# Tuning a minibinder against a Hyphomicrobiales host attachment protein

The target is a host attachment protein from Hyphomicrobiales.

Target sequence: MNTKIIPYNARVLVSDAKKALLLRNTGTAFNLTLEVEQVIEAPKNAPTHEQGTDRPGRTATGSHRSSVGQTDFHELEEDRFSAMIAEKLEAICEENDIDKLFIVAPPKALADLRQAMPEAVKRRIVAEYAKDLVNLPVQEIEKHLSF

Starting sequence of the 81-residue minibinder: PSKKELSEIILENIKEEAEERGDEDIMEGYEALKEKFDTLSDEKIYEAAKMIAEIVYDDFAINPEKGKEELKEGIEKIKAL

Here is the predicted structure of the unmutated complex.
């Protein structure tokens, strides 16, 4: 049972590290009907120069940072995905004058999103739910979020 | 959760909304529900709380002027219970 009321016209972002659904409640607060407005997926390849692996010159003094490996590359991809989501949320909140936003994602994805979101978006967040629901059918997502 | 527990959650949502918006009419809705909370049956307070929440969260979003009218009428109904 969800403890926050999701009103008519609110937006609900349901996400994990590589996919997000931006949903809109077109029903009522006590009869949720979530419709998909956007599906956002992480790109398969990071947008980088084709000559390079992940290798910026981040040395300041010859004191070194460990080079970015495969694990660090995946973290960069997740950061880019979080930034892309934050940009889309900002645009939708401004275009539609949205004042209520709900975020549903696993704990790490939530942390990444919070770090990527500008303050204007954060002020609109009514609630965050640490749940991994993005791969469920929308009707099942509705059940998890219904009052 | 029981209807009493659901009603408590709904009342808290209404109170938070009133505080966030600085809206005295929404706060009056909360106060009217709170005053009746312990005197109405669990079923009646649950239905009253849902009525106010639907106005505050749905009707205001659809048409703010009509939502304000409905809220005043809803508050009067609660006070008469």
């Amino acid at each position: 049972m969800n403890t926050k009321i999701i009103p008519y016209n609110a937006r609900v972002l349901v996400s994990d590290a590589k996919k997000a659904l931006l949903l809109r409640n077109t029903g009522t607060a006590f009869n949720l009907t979530l419709e998909v407005e956007q599906v956002i997926e992480a790109p398969k390849n990071a947008p980088t120069h084709e000559q390079g692996t992940d290798r910026p010159g981040r040395t300041a003094t010859g004191s070194h940072r460990s080079s970015v490996g495969q694990t660090d590359f995946h973290e960069l991809e997740e950061d880019r995905f979080s930034a892309m989501i934050a940009e889309k949320l900002e645009a939708i909140c401004e275009e539609n004058d949205i004042d209520k936003l709900f975020i549903v994602a696993p704990p790490k994805a939530l942390a990444d999103l919070r770090q990527a979101m500008p303050e204007a978006v954060k002020r609109r967040i009514v609630a965050e739910y640490a749940k991994d629901l993005v791969n469920l059918p929308v009707q099942e997502i509705e059940k998890h979020l219904s009052f | 959760p029981s209807k009493k527990e659901l009603s408590e959650i709904i009342l808290e949502n209404i109170k938070e909304e009133a505080e966030e918006r600085g809206d005295e009419d929404i706060m009056e809705g909360y106060e009217a529900l709170k005053e009746k909370f312990d005197t109405l049956s669990d079923e009646k307070i649950y239905e009253a709380a849902k009525m106010i929440a639907e106005i505050v969260y749905d009707d205001f979003a659809i048409n703010p002027e009509k939502g304000k009218e409905e809220l005043k009428e809803g508050i009067e109904k609660i006070k008469a219970l």

Every structure and outcome described here is a computed prediction, not a measurement.

## Trial 1: N13→Y and K50→F

Together, N13→Y and K50→F cause a large predicted loss of affinity. In the starting binder, N13 on helix 1 hydrogen-bonds to the backbone of target T3 and I5, while K50 on helix 3 rests against target F30. The variant cannot be placed reliably on the target. Losing the asparagine's hydrogen bonds is a plausible cause, but either substitution could be responsible. The starting design remains the current lead.

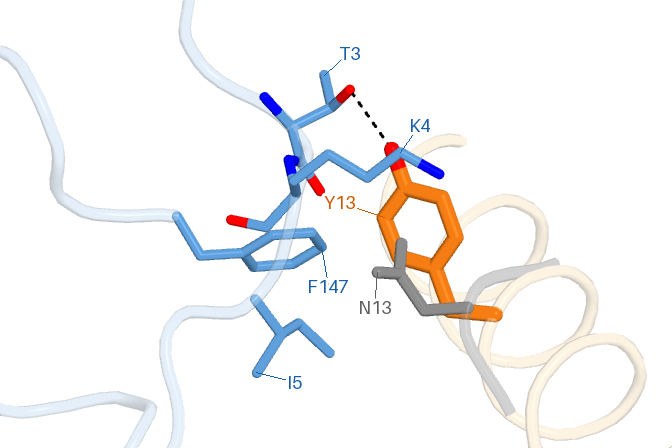
N13→Y beside target T3, K4, I5 and F147, with the old side chain in gray, the new one in orange and target residues in blue. Dashes in these pictures mark polar contacts in a single prediction; the text goes by what most predictions agree on, which may be fewer bonds.

## Trial 2: R21→K and I78→L

With R21→K and I78→L, predicted affinity increases. On helix 1, R21 has no lasting contact with the target, whereas K21 forms a salt bridge with target D99, despite lying near the like charge of target K100. Position 78, on helix 4, engages the target with neither side chain. The bridge may help, but an effect of L78 within the binder cannot be excluded. This variant becomes the current lead.

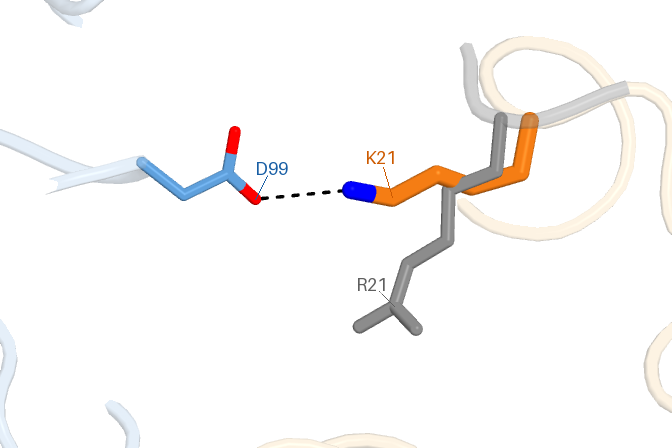
R21→K shown with target D99.

## Trial 3: N13→D and E17→I

The pair N13→D and E17→I is predicted to diminish binding sharply. Aspartate resembles asparagine in shape but cannot donate a hydrogen bond, and D13 gives up the bonds to the target backbone, merely grazing I5. I17 loses the salt bridge that E17 makes with target K100, and the bridges from binder E16 to target K4 and binder K21 to target D99 also vanish. Helix 1 appears to lose much of its polar grip, and the pair is dropped.

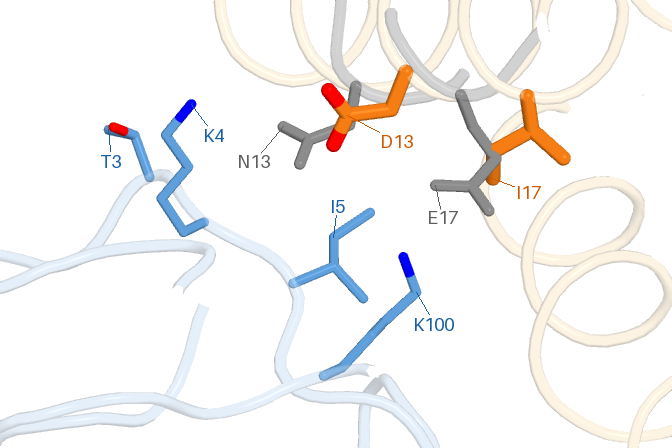
N13→D and E17→I with target T3, K4, I5 and K100.

## Trial 4: I10→R and Y57→F

Combining I10→R with Y57→F brings a large predicted loss. Binder I10 nestles against target F30 and F147, while R10 reaches only F30. On helix 3, F57 keeps the tyrosine's contacts with target I5 and P7 but not K100, and binder K50 slips off target F30. A charge in this aromatic patch is a likely problem, although the trial does not separate the two changes. The current lead stands.

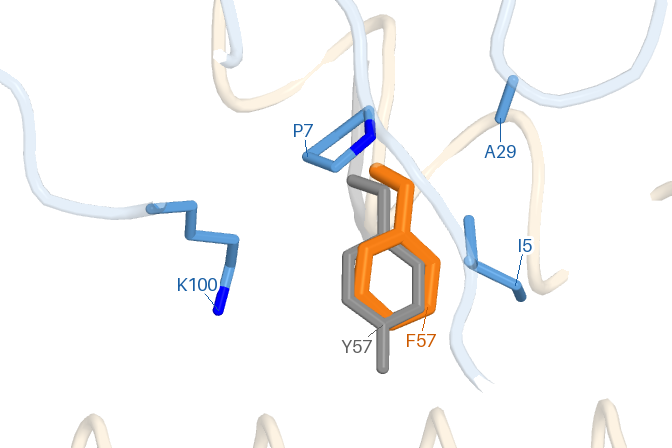
Y57→F among target I5, P7, A29 and K100.

## Trial 5: L6→K

L6→K is predicted to be harmless, with no real gain. Binder L6 lies against target F147; lysine keeps that contact, presumably through its hydrocarbon stem, and also reaches target M1. The bridge from binder K21 to target D99 disappears without evident cost, suggesting that it is dispensable. The current lead keeps its leucine.

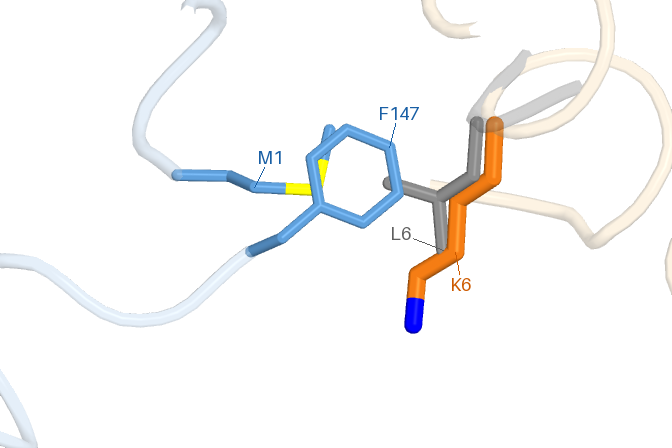
L6→K next to target M1 and F147.

## Trial 6: E17→W

Predicted affinity decreases with E17→W. The glutamate pairs with target K100, though it also sits near the negative target D99. Tryptophan instead leans on target P7 and K100, and binder Y57 loses its own contact with K100. The added packing seems a poor trade for a complementary charge, so E17 stays.

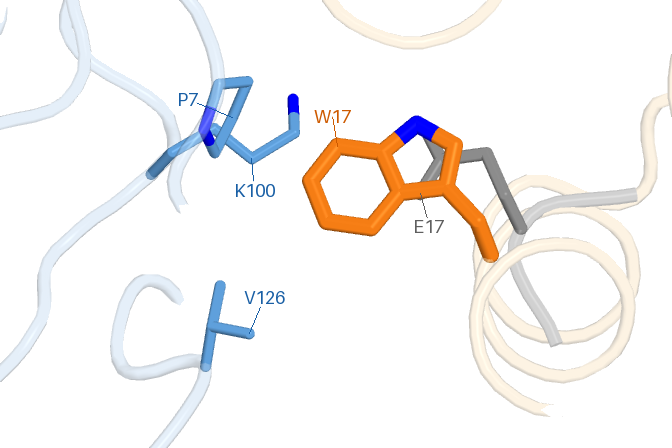
E17→W with target P7, K100 and V126.

## Trial 7: L6→E and D58→Y

L6→E and D58→Y leave predicted affinity about the same. E6 only brushes target F147. On helix 3, D58 hydrogen-bonds to the backbone of target Y8 and A29, whereas Y58 forfeits those bonds and lies against target Y8, G27 and T28.

New contacts elsewhere may compensate: binder E54 hydrogen-bonds to target T28, the backbones of binder Y57 and target Y8 bond to each other, and binder A61 meets Y8. Neither substitution is carried forward.

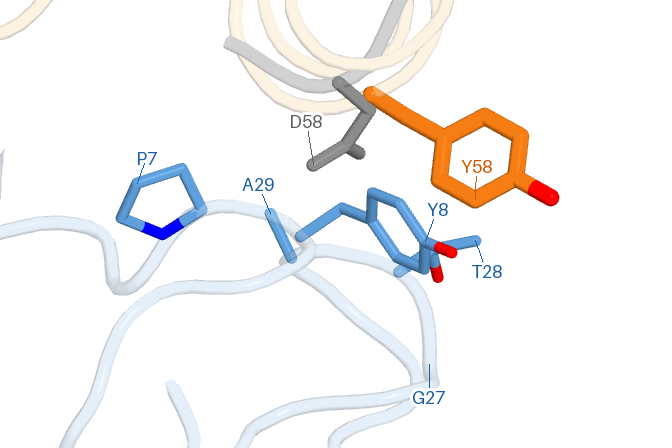
D58→Y beside target P7, Y8, G27, T28 and A29.

## Trial 8: K50→I and D58→W

K50→I with D58→W is expected to reduce affinity. I50 still touches target F30, as the lysine does. W58 keeps contact with target Y8 and T28 but loses A29 and the backbone hydrogen bonds, while binder Y57 parts from target K100. The contacts point more toward position 58 than 50, without proving it, and the current lead is unchanged.

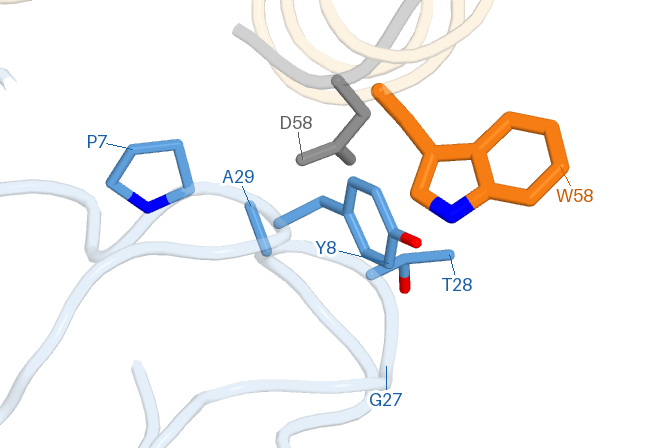
D58→W beside target P7, Y8, G27, T28 and A29.

## Trial 9: L6→V and K21→D

The predicted effect of L6→V and K21→D is neutral. The smaller valine still reaches target F147. D21 has no stable partner, losing both the attraction to target D99 and the closeness to the like-charged target K100. Those effects may offset each other, or position 21 may simply contribute little. The current lead retains L6 and K21.

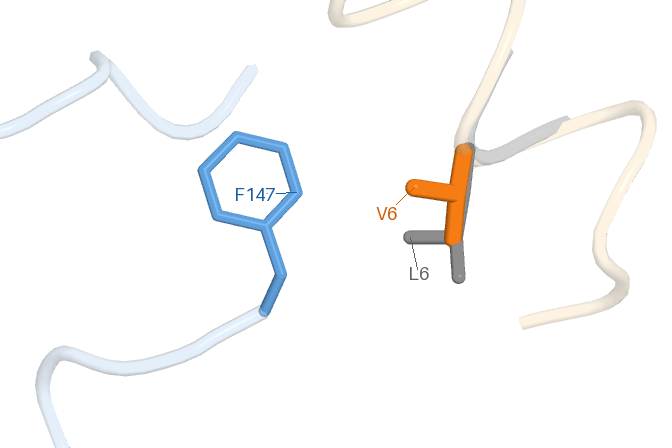
L6→V shown with target F147.

## Trial 10: N13→M and K21→Q

Predicted affinity decreases steeply with N13→M and K21→Q. No dependable binding arrangement emerges, so the new contacts are unknown. Methionine cannot reproduce the hydrogen bonds from N13 to the backbone of target T3 and I5, and glutamine cannot form a salt bridge with target D99. Since the previous trial tolerates a charge reversal at binder position 21, position 13 is the likelier cause. Both are discarded.

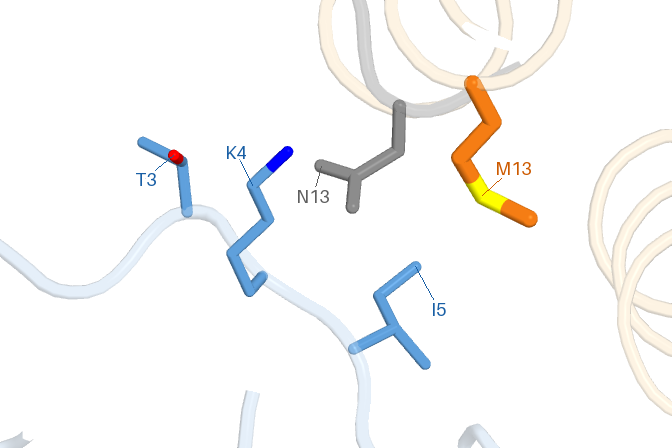
N13→M with target T3, K4 and I5.

## Trial 11: E16→Q and D58→I

Making E16→Q and D58→I together is predicted to be harmful. The salt bridge from binder E16 to target K4 becomes a hydrogen bond from Q16. I58 touches target Y8 and T28, but its side chain cannot bond to the target backbone. A new backbone hydrogen bond between binder Y57 and target Y8 apparently fails to make up for these changes, and the current lead holds.

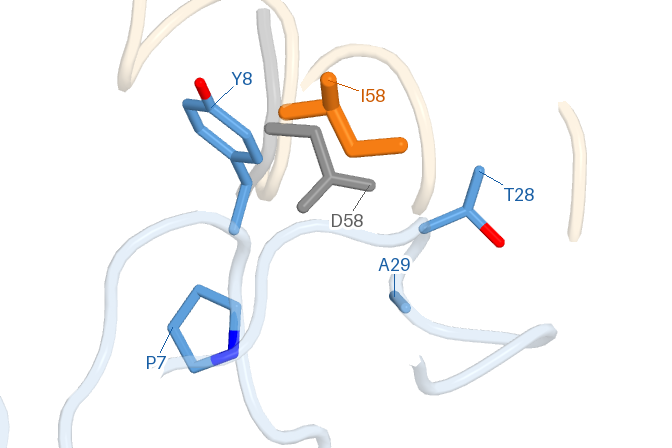
D58→I near target P7, Y8, T28 and A29.

## Trial 12: E17→R

E17→R produces a predicted loss. The salt bridge to target K100 gives way to two positive charges side by side, and both binder K21 and Y57 lose contacts around target D99 and K100. Arginine finds no bridge to D99 in return. Repulsion from K100 is the natural reading, and the glutamate is retained.

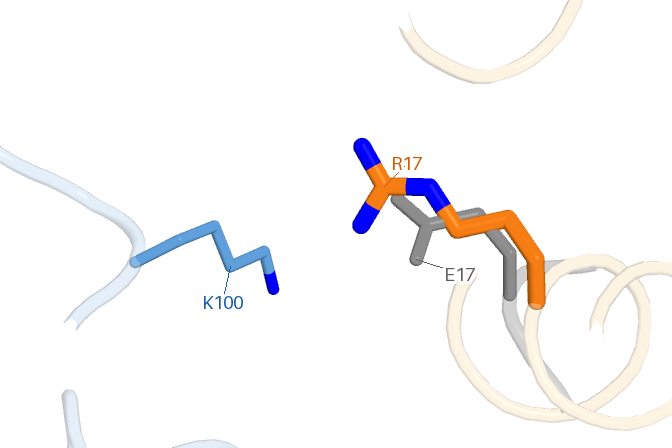
E17→R shown with target K100.

## Trial 13: Y57→F

On its own, Y57→F is predicted to boost binding. Both rings sit against target I5, P7 and K100, so the contacts do not explain the gain. Perhaps this largely nonpolar spot prefers a ring with no hydroxyl to pull out of water. The result also points to I10→R as the damaging change in trial 4. F57 joins K21 and L78 in the current lead.

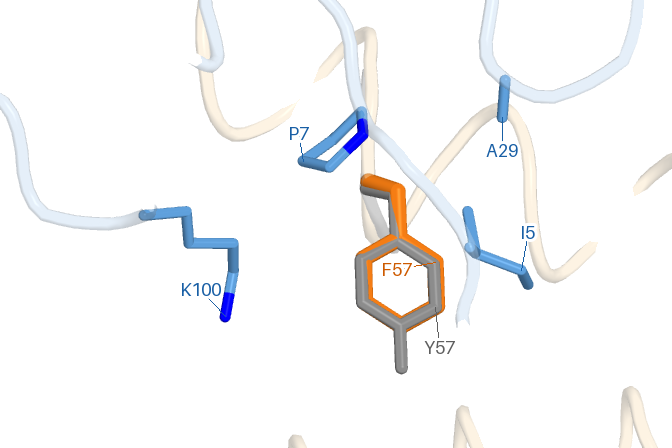
Y57→F among target I5, P7, A29 and K100.

## Trial 14: D58→E

The conservative substitution D58→E is expected to reduce affinity. Glutamate keeps the charge and still touches target Y8 and T28, but here it loses the hydrogen bonds to the backbone of target Y8 and A29, along with the packing against A29. One extra methylene seems to make a poorer fit to these loops, and D58 stays.

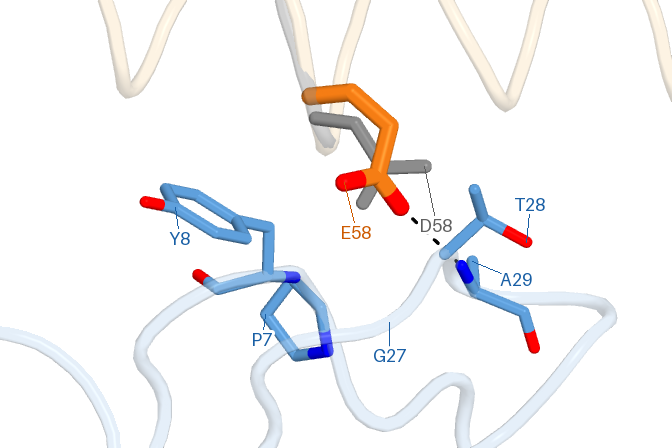
D58→E beside target P7, Y8, G27, T28 and A29.

## Trial 15: E17→P

A large predicted loss follows E17→P. The variant has no trustworthy placement on the target. Proline removes the charge that pairs with target K100, and it also lacks the backbone NH that a helix relies on. It probably distorts helix 1 just a turn from binder N13, and it is not adopted.

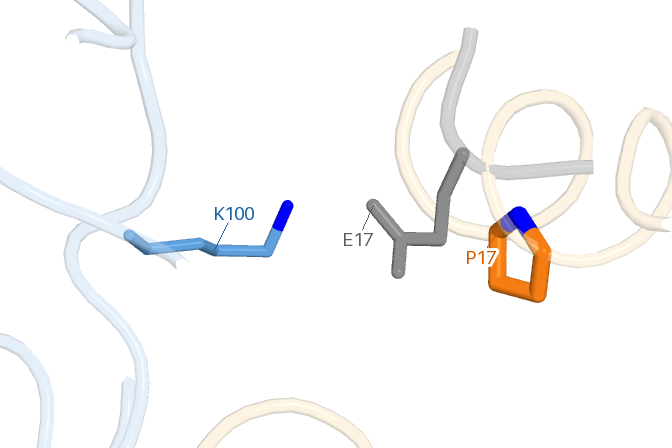
E17→P near target K100, with the variant laid onto the earlier design's pose.

## Trial 16: F57→Y and D58→E

With F57→Y and D58→E, predicted affinity decreases. Y57 holds on to target I5 and P7 but loses K100, which gains a salt bridge from binder E20. This time E58 preserves the backbone hydrogen bonds to target Y8 and A29, though it still lacks the packing against A29. Keeping those bonds is evidently not enough to rescue two individually disfavored changes. The current lead keeps F57 and D58.

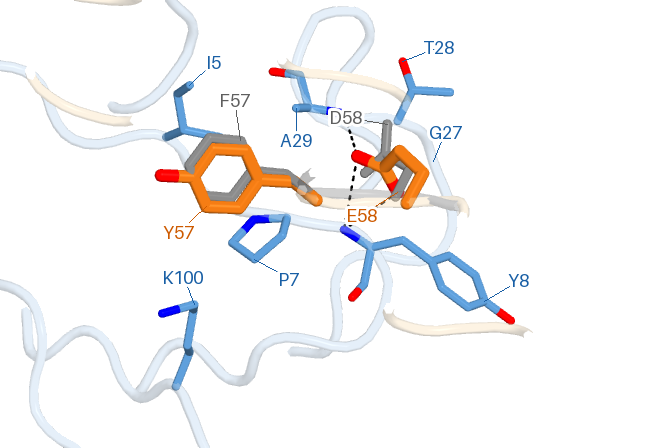
F57→Y and D58→E with target I5, P7, Y8, T28, A29 and K100.

## Trial 17: K21→H and K50→G

K21→H plus K50→G is predicted to be very harmful. In the current lead, K21 makes only glancing contact with target D99, so H21 gives up little by disengaging. G50, however, loses nearly all of the lysine's contact with target F30, and glycine may also destabilize helix 3. Position 50 is the stronger suspect, though it is not tested alone. Neither change is kept.

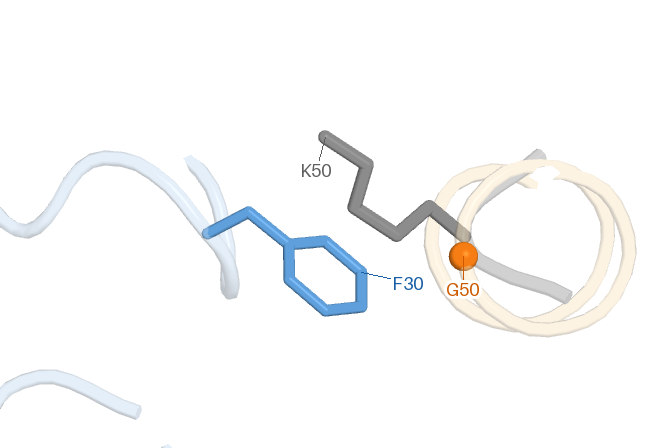
K50→G shown with target F30.

## Trial 18: L6→M and E17→S

Pairing L6→M with E17→S is predicted to diminish binding. M6 maintains contact with target F147 and adds target M1, while the short, neutral S17 loses the salt bridge to target K100. Binder E20 picks up a bridge to that lysine, apparently without making good the loss. This fits the other replacements of E17, and the current lead stays as it is.

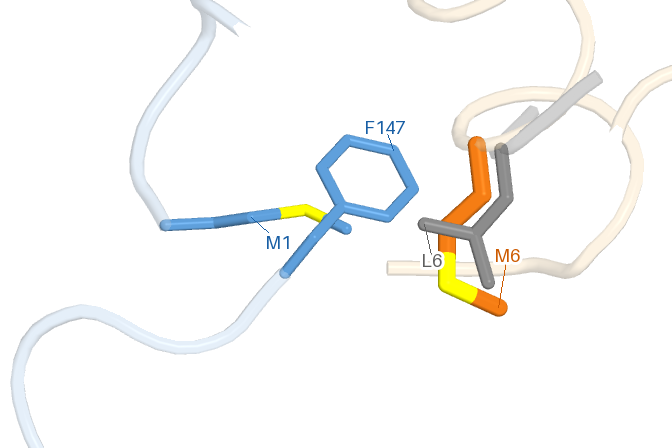
L6→M next to target M1 and F147.

## Trial 19: N13→Q and I62→K

N13→Q together with I62→K is expected to enhance affinity. Glutamine retains the amide and its hydrogen bonds to the backbone of target T3 and I5, and it packs against target K4 as well as I5. On helix 3, K62 rests on target Y8 just as isoleucine does. Binder E16 loses its bridge to target K4, and binder I9 leaves target F147.

The longer amide may fit better, but the gain cannot be assigned to either substitution alone. Both enter the current lead.

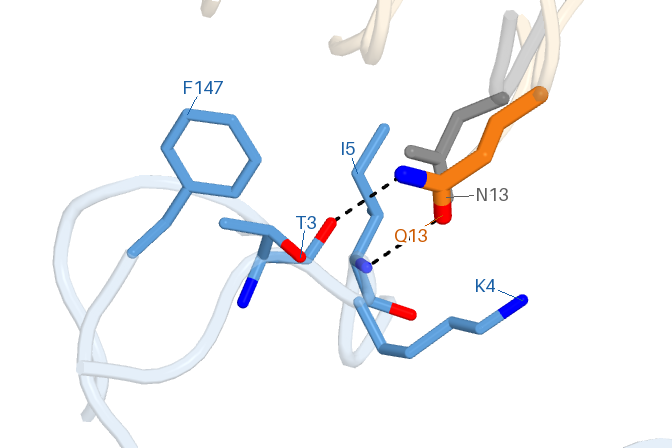
N13→Q with target T3, K4, I5 and F147.

## The final design

The best design overall comes from trial 19 and carries N13→Q, R21→K, Y57→F, I62→K and I78→L. It shows a large predicted gain over the start, and its interface is modelled with confidence.

Final sequence: PSKKELSEIILEQIKEEAEEKGDEDIMEGYEALKEKFDTLSDEKIYEAAKMIAEIVFDDFAKNPEKGKEELKEGIEKLKAL

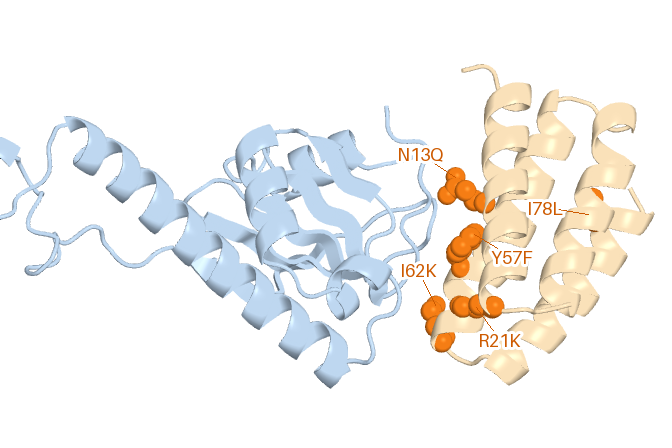
The whole final complex, with the target in pale blue, the binder in pale orange and side chains that differ from the start as orange spheres.

## What this target wants from a binder

The predictions favor a binder whose helices 1 and 3 combine nonpolar packing with hydrogen bonds to the backbone of the target's loops. On helix 1, they favor a neutral amide at position 13 for target T3 and I5; variants with tyrosine, aspartate or methionine there, each alongside a second change, all show large predicted losses. Position 17 does best as glutamate, facing target K100, and position 10 appears to need a hydrophobic side chain for target F30 and F147.

On helix 3, the predictions prefer phenylalanine over tyrosine at position 57, against target I5 and P7. They favor aspartate at 58 for the backbone of target Y8 and A29; only a tyrosine variant, with new contacts nearby, breaks even. Position 50 seems to need a side chain that can join binder A53 and E54 in covering target F30, while lysine or isoleucine at 62 can cover target Y8.

Binder positions 6 and 21 look more forgiving. The changes to avoid, on these predictions, are losing the amide at 13, putting a positive charge at 10 or 17, lengthening the acid at 58, and placing proline or glycine in the contact helices.